The target, a helix-turn-helix transcriptional regulator from Lactobacillaceae, posed a problem of mixed chemistry. Its helices and loops put acidic, basic and nonpolar side chains close together, so a group suited to one patch could be ill suited to the next. All structures and binding effects described here were computed, and none was measured.

Target sequence: MKRLRELRLENAETQLDLSVELDFDAQEISRYERGVVSPSLKRLIMIADYFDVSIDYLVGRSDER

Starting antibody Fv: VH: EVQLVESGGGLVKPGGSLRLSCAASGYTSEEDLIHWVRQAPGKGLEWIGYINDESHRTHYNEKFKTRFTISVDKAKNSAYLQMNSLRAEDTAVYYCTRTEDDAIELLYWGQGTLVTVSS VL: DIQMTQSPSSLSASVGDRVTITCRASEDTNENVAWYQQKPGKVPKLLIYDASTLQTGVPSRFSGTGSGTDYTLTISSLQPEDVATYFCQQWSKKQLTFGQGTKLEIK

Computed backbone of the complex, before any changes:
């Protein structure tokens, strides 16, 4: 997920930092960003809410946040 | 290529306070975490916590979060460990360490500074 | 609380021996495991990260394996300069935990 990396870097967060904030396993953010694993719908909602963006923006379906 | 130097260690009485410093030189990225780790003489390693040096977000080992505070001064490229209500069991060499990129492993280590808590 | 238990606590071996050190976590660490070497009077040095990836500059006689709760550091042919205490480290449930260490000596 290219936009996950962009949003994380806007917040000056490391992948570990974000994992702590979202209560995810340390490697999961890395796997989502690289596209190896897709987040569940529940996790997409959590991530979108954390960054205050739409799910469509987060997954690349829209340029509107 | 990061170099880390700890300072501020010394002898302190139980109940006292001490602030340790960690000066960094060389290139650092905005995404690095700075950790503090301690080692009692002849014992193993114990993680204290970390700080993100850009956002100032912190995260602690639950054992220490009421007595120890990590902070940074980005302008001086330095991190600090404030230790309060010190006890004899806090006697240790204190290391600052840094990750590289988004890693969890502790790649760069300073030489450590000794804190001795004794009457 | 996540516990890391290293085995053995100490070990004595001869030059050329194959040495194996294990770490057992109380819960699955999802391979977020690193290994460190601390030579006498020196600071810790990273050897292995992500359970099995060799850090740059570390001799190829060091290797790491494992998954789930069980992880192993192996020295394929022990050298005199490998006298050190070895620590495993894991990250799980927002905590970084070290094993208690394994002191390696040469016979």
């Amino acid at each position: 997920m290219k936009r996950l990396r962009e949003l994380r870097l806007e917040n000056a967060e490391t992948q570990l930092d974000l994992s702590v904030e979202l209560d995810f396993d340390a490697q999961e953010i890395s796997r989502y960003e690289r596209g190896v694993v897709s987040p569940s719908l529940k996790r997409l909602i959590m991530i979108a809410d954390y960054f205050d963006v739409s799910i469509d923006y987060l997954v690349g379906r829209s340029d509107e946040r | 290529e990061v170099q880390l130097v700890e300072s501020g260690g010394g002898l302190v009485k139980p109940g006292g306070s001490l602030r340790l410093s960690c000066a960094a030189s060389g290139y650092t990225s905005e995404e690095d975490l700075i950790h503090w780790v301690r080692q009692a003489p002849g014992k193993g390693l114990e993680w204290i916590g970390y700080i993100n040096d850009e956002s100032h977000r912190t995260h602690y080992n639950e054992k220490f979060k009421t007595r120890f505070t990590i902070s940074v001064d980005k302008a001086k490229n330095s991190a600090y460990l404030q230790m309060n209500s010190l006890r004899a069991e806090d006697t240790a060499v204190y290391y600052c360490t840094r990750t590289e990129d988004d890693a969890i492993e502790l790649l760069y280590w300073g030489q450590g500074t000794l804190v001795t808590v004794s009457s | 609380d996540i516990q890391m238990t290293q085995s053995p606590s100490s070990l004595s071996a001869s030059v050329g021996d194959r040495v194996t050190i294990t770490c057992r976590a109380s819960e699955d660490t999802n391979e977020n495991v690193a290994w460190y070497q601390q030579k006498p009077g020196k600071v810790p040095k990273l050897l292995i990260y992500d359970a099995s990836t060799l850090q740059t500059g570390v001799p190829s006689r060091f290797s790491g394996t494992g998954s789930g709760t069980d992880y192993t550091l192996t020295i394929s042919s022990l050298q005199p300069e490998d006298v050190a205490t070895y620590f495993c480290q894991q990250w799980s449930k927002k905590q970084l935990t070290f094993g208690q260490g394994t002191k390696l000596e040469i016979k």

Residues are numbered sequentially along each chain. Each trial was compared with the reference, the best design up to that point. The first reference was the starting Fv, which could not be placed reliably on the target.

## Trial 1: heavy-chain S55L

Heavy-chain S55L was computed to be unfavorable. It exchanged a small hydroxyl side chain in CDR-H2 for a branched hydrocarbon. Neither version had a dependable binding mode, so no contact could explain the decline.

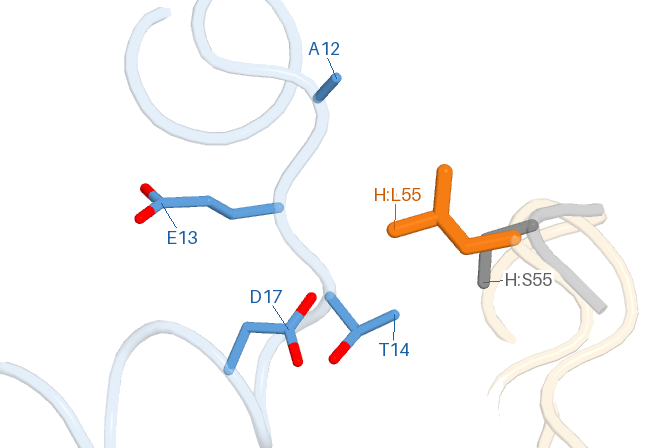
Heavy-chain S55L near target A12, E13, T14 and D17, with the earlier binder laid onto the new pose, the old side chain gray, the new one orange and target residues blue. Here and below, any dashes link polar atoms that lie close in one sampled model; only those that persist from model to model count as bonds in the text.

## Trial 2: heavy-chain Y50H+N52K

The CDR-H2 pair Y50H+N52K was computed to be unfavorable. It shrank an aromatic ring and turned a short neutral amide into a long cation. The complex remained uncertain, and the loss could not be assigned to either replacement.

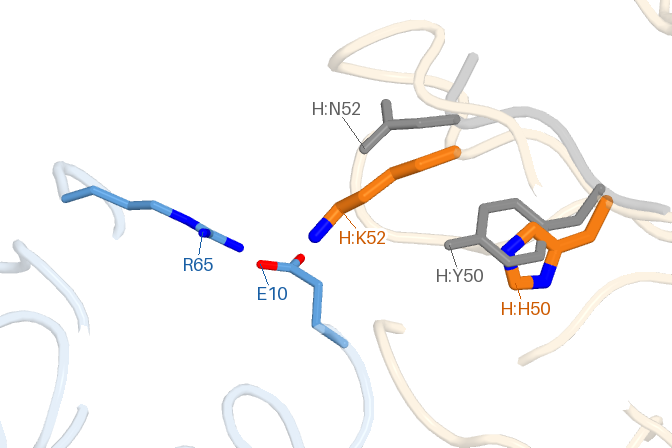
Heavy-chain Y50H+N52K with target E10 and R65, the earlier binder laid onto the new pose.

## Trial 3: heavy-chain Y50R+R57S

For heavy-chain Y50R+R57S, the computed effect was unfavorable. Together the replacements moved a positive charge within CDR-H2 and removed an aromatic ring. With no trustworthy placement before or after, the cause stayed unknown, and the starting Fv remained the reference.

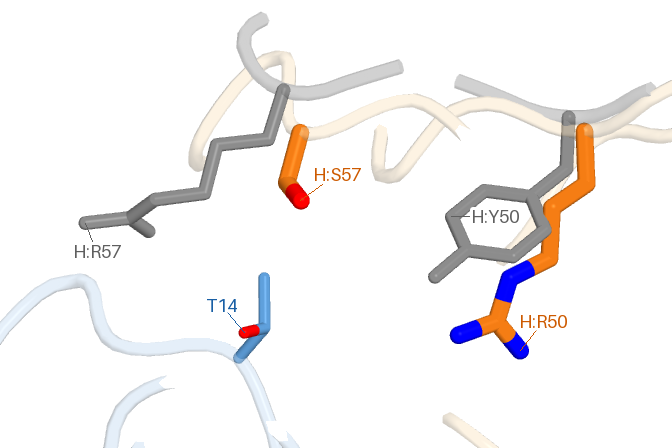
Heavy-chain Y50R+R57S with target T14, the earlier binder laid onto the new pose.

## Trial 4: light-chain N32D+S92Y

Light-chain N32D+S92Y was computed to be favorable and became the reference. A defined binding mode now emerged. Light-chain D32, in CDR-L1, rested against target Q27, while light-chain Y92, in CDR-L3, made no consistent contact with the target. An aspartate could plausibly suit this polar region, with target R31 and R34 nearby. The tyrosine might also have shaped its loop, however, so neither replacement could be credited alone.

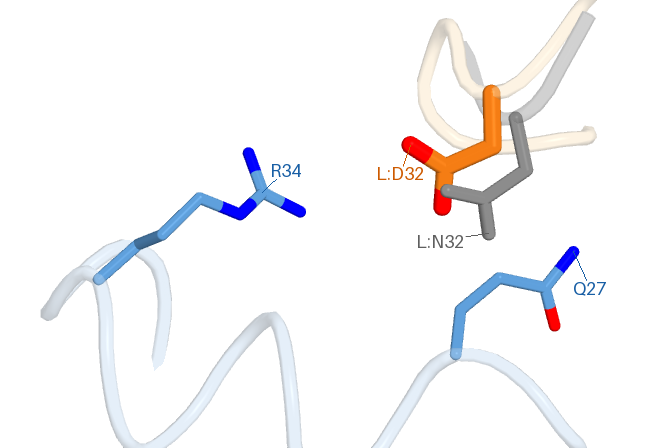
Light-chain N32D with target Q27 and R34, the earlier binder laid onto the new pose.

## Trial 5: heavy-chain D101G

Heavy-chain D101G was computed to be neutral and was not kept. The CDR-H3 aspartate had formed a salt bridge with target R8, whereas glycine only grazed target T14. Heavy-chain Y50 also lost contact with target D17, and the backbone hydrogen bond between light-chain K93 and target A26 disappeared. Meanwhile, the backbone of light-chain N30 gained a hydrogen bond to target R31. The salt bridge appeared dispensable, perhaps because the neighboring heavy-chain D102 also paired with target R8.

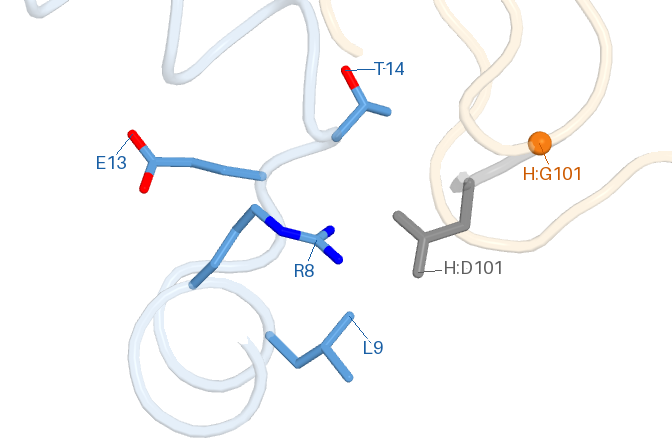
Heavy-chain D101G with target R8, L9, E13 and T14.

## Trial 6: heavy-chain D101Y+D102L

Heavy-chain D101Y+D102L was computed to be strongly unfavorable. The variant no longer settled reliably on the target. Besides the pairing at position 101, it gave up heavy-chain D102, which had bridged to target R5 and R8 and lain against Q15, despite the like charge of target E33 nearby. Since glycine had been tolerated at 101, losing D102 was a likely cause, although the bulk of the new tyrosine could also have been responsible.

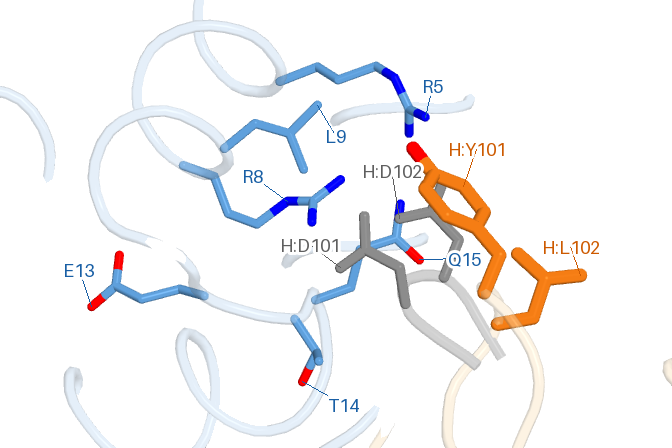
Heavy-chain D101Y+D102L laid onto the reference pose, with target R5, R8, T14 and Q15 among the residues drawn.

## Trial 7: heavy-chain R57K

With heavy-chain R57K, the computed result was essentially unchanged, and arginine stayed. That CDR-H2 arginine had formed salt bridges with target E13, D17 and E21 and a hydrogen bond to target Y50. Lysine merely brushed target E13, E21 and Y50, but hydrogen bonds appeared from the light-chain N30 backbone to target R31 and from light-chain D50 to target Q27. Those gains, or the positive charge retained beside an acidic patch, may have made up for the lost pairings.

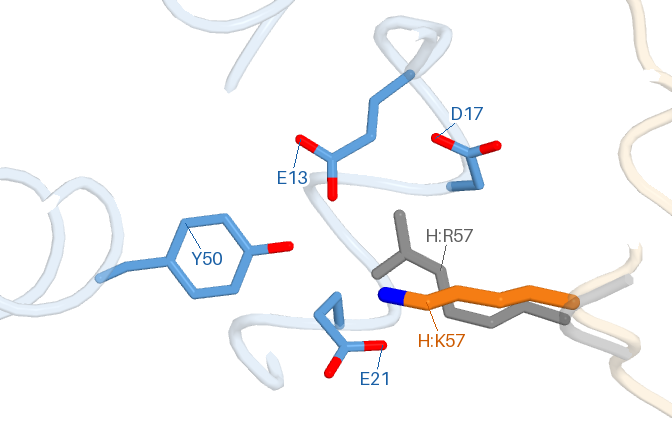
Heavy-chain R57K with target E13, D17, E21 and Y50.

## Trial 8: heavy-chain S55R

Heavy-chain S55R was computed to be strongly favorable, giving a new reference. Serine had made no lasting contact, but arginine hydrogen-bonded to the backbone of target N11 and lay along target A12 and E13. Its length, hydrogen-bond donors and positive charge probably all suited this acidic turn. Leucine, tried here on the starting Fv, had offered neither donors nor charge.

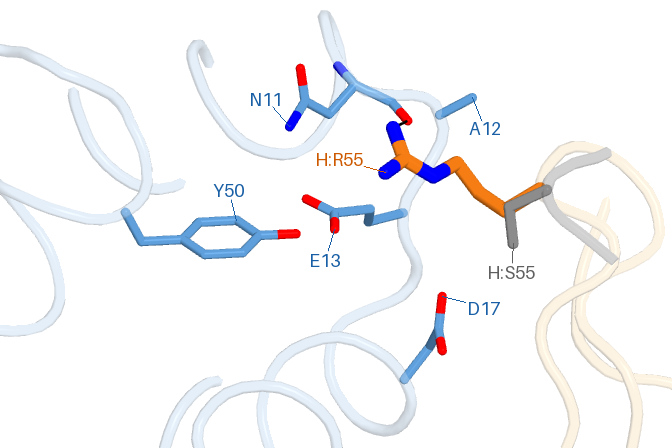
Heavy-chain S55R with target N11, A12, E13, D17 and Y50.

## Trial 9: heavy-chain Y50T+R55K

Combining heavy-chain Y50T+R55K was computed to be strongly unfavorable. In this reference, heavy-chain Y50 had leaned on target L16 while heavy-chain R55 held the turn at target N11 to E13. The variant's position on the target became uncertain. Threonine may have been too short to cover the leucine, and lysine lacks arginine's broad, flat hydrogen-bonding group, but the trial did not separate these possibilities.

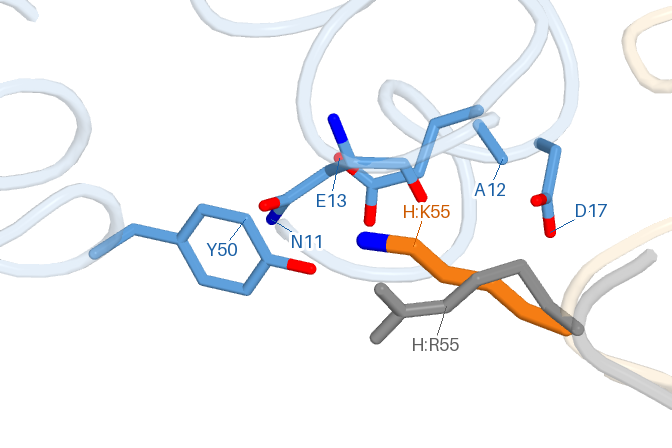
Heavy-chain R55K laid onto the reference pose, with target N11, A12, E13, D17 and Y50.

## Trial 10: heavy-chain L33I+R55L

The computed effect of heavy-chain L33I+R55L was strongly unfavorable. No reliable binding mode survived. Heavy-chain L33, in CDR-H1, had nestled against target T14, L16 and D17, and isoleucine's branch nearer the backbone may have spoiled that fit. Leucine at heavy-chain 55 could not supply the side-chain hydrogen bond to target N11. Either change, or both, could have caused the loss.

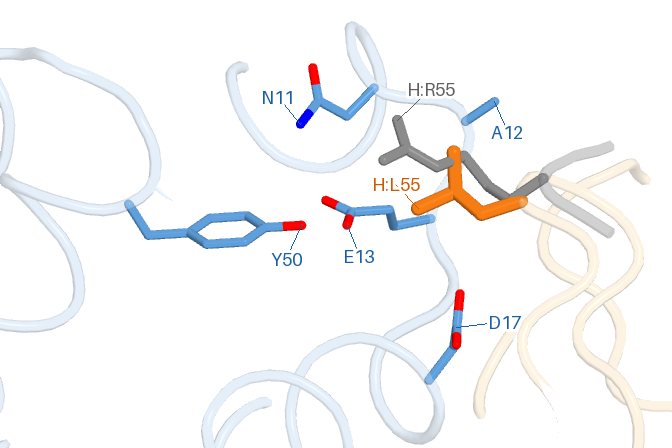
Heavy-chain R55L laid onto the reference pose, with target N11, A12, E13, D17 and Y50.

## Trial 11: heavy-chain R57A + light-chain K93S

Heavy-chain R57A + light-chain K93S was computed to be strongly unfavorable. The variant could not be located on the target with confidence. Unlike the earlier lysine, alanine left no positive charge facing target E13, D17 and E21. Light-chain K93 had bonded to target A26 backbone to backbone, which serine could in principle also do. This pointed toward the arginine as the greater loss, though the replacements were not tried separately.

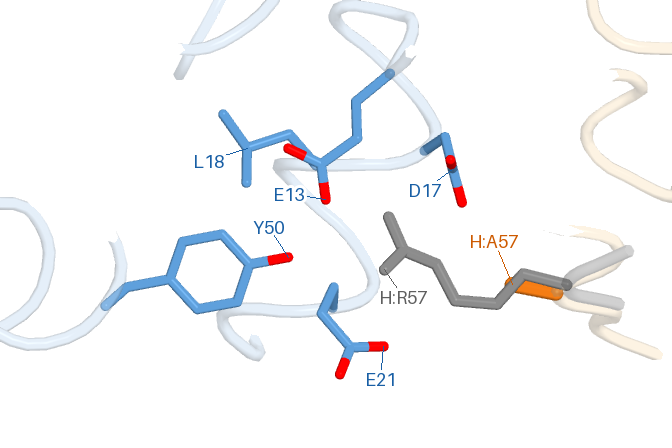
Heavy-chain R57A laid onto the reference pose, with target E13, D17, L18, E21 and Y50.

## Trial 12: light-chain D32Y

On its own, light-chain D32Y was computed to be strongly unfavorable. The aspartate had sat against target Q27, and with tyrosine the binding mode became unreliable. A large neutral ring probably fitted poorly where a short acid had faced polar and charged side chains.

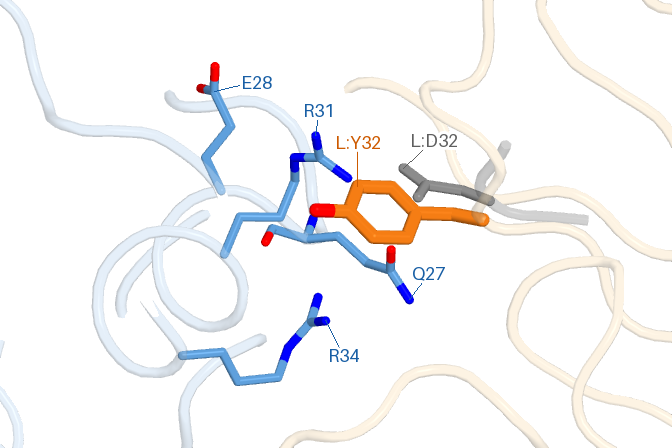
Light-chain D32Y laid onto the reference pose, with target Q27, E28, R31 and R34.

## Trial 13: heavy-chain D101R + light-chain W91T

Heavy-chain D101R + light-chain W91T was computed to be strongly favorable and was carried forward. Light-chain W91, in CDR-L3, had lain over target L16 and A26. The smaller threonine instead hydrogen-bonded to target Q27 through both its backbone and its side chain. Light-chain D32 gained a salt bridge with target R31, and the light-chain N30 backbone bonded to the same arginine. The backbone bond to target A26 passed from light-chain K93 to Y92, while light-chain K94 lost its close packing with target D23.

Heavy-chain D101 had no persistent contact in this reference, and its replacement came near the like-charged target R5, which did not explain a gain. The contacts suggested that removing the tryptophan let the light chain seat better, but no variant isolated that effect.

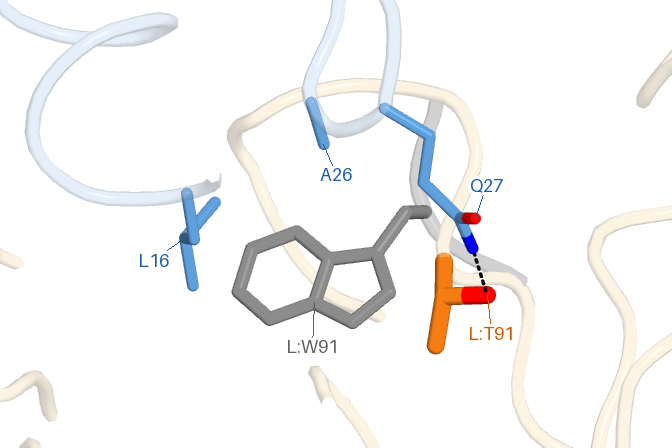
Light-chain W91T with target L16, A26 and Q27.

## Trial 14: heavy-chain R55E

Reversing a charge with heavy-chain R55E was computed to be strongly unfavorable. Arginine had bonded to the target N11 backbone and rested on target E13, whereas glutamate only skimmed target N11, A12 and E13. A carboxylate cannot donate a hydrogen bond and was probably repelled by the acidic patch. Like trial 8, this single replacement supported arginine here.

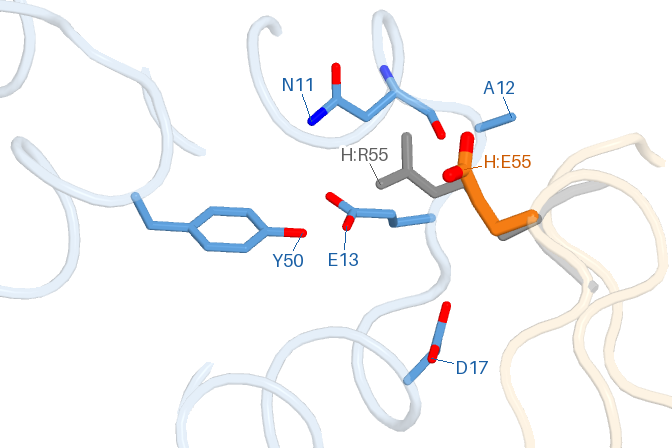
Heavy-chain R55E with target N11, A12, E13, D17 and Y50.

## Trial 15: light-chain D32N

Light-chain D32N, a return to the starting residue, was computed to be unfavorable. Asparagine stayed against target Q27 and added a hydrogen bond to it, and heavy-chain I104 gained contact with target A26. However, the salt bridge to target R31 was lost, along with the light-chain N30 backbone bond to that residue. Because the amide and acid are similar in size, the negative charge appeared to matter.

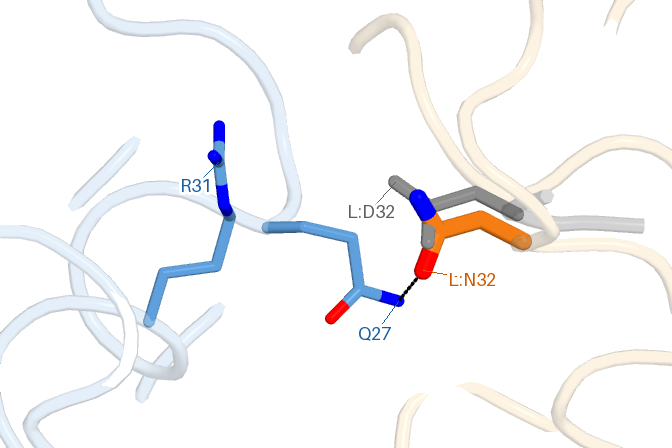
Light-chain D32N with target Q27 and R31.

## What the predictions favored

The best design came from trial 13. It carried heavy-chain S55R+D101R and light-chain N32D+W91T+S92Y, had a confidently modelled interface, and was computed to be far more favorable than the start.

Final design: VH: EVQLVESGGGLVKPGGSLRLSCAASGYTSEEDLIHWVRQAPGKGLEWIGYINDERHRTHYNEKFKTRFTISVDKAKNSAYLQMNSLRAEDTAVYYCTRTERDAIELLYWGQGTLVTVSS VL: DIQMTQSPSSLSASVGDRVTITCRASEDTNEDVAWYQQKPGKVPKLLIYDASTLQTGVPSRFSGTGSGTDYTLTISSLQPEDVATYFCQQTYKKQLTFGQGTKLEIK

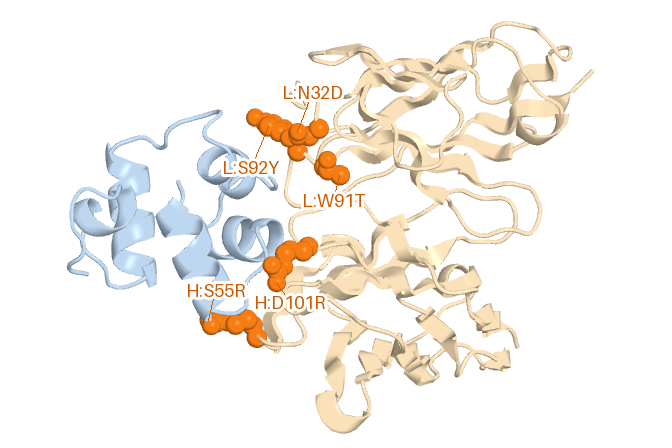
The whole final complex, with the target pale blue, the binder pale orange and the side chains that differ from the start as orange spheres.

The predictions favored matching charge patch by patch. The clearest preferences, each backed by single replacements, were arginine at heavy-chain 55, reaching the target N11 backbone beside E13, and aspartate at light-chain 32, facing target Q27 and R31. The acidic cluster of target E13, D17 and E21 accepted either arginine or lysine at heavy-chain 57, while target R5 and R8 were met by heavy-chain D102.

Heavy-chain L33, Y50 and I104 gave target L16 nonpolar cover, and heavy-chain N52 hydrogen-bonded to target A12 and D17, though none was tested alone. In CDR-L3, the favored design had a small polar residue at light-chain 91 bonding to target Q27, with light-chain K93 and K94 pairing with target D25 and D23.

The predictions argued against an acid or leucine at heavy-chain 55, and against a neutral amide or bulky ring at light-chain 32. On the weaker evidence of paired replacements, they also discouraged removing the charge at heavy-chain 57 or 102, or disturbing heavy-chain L33 and Y50 around target L16.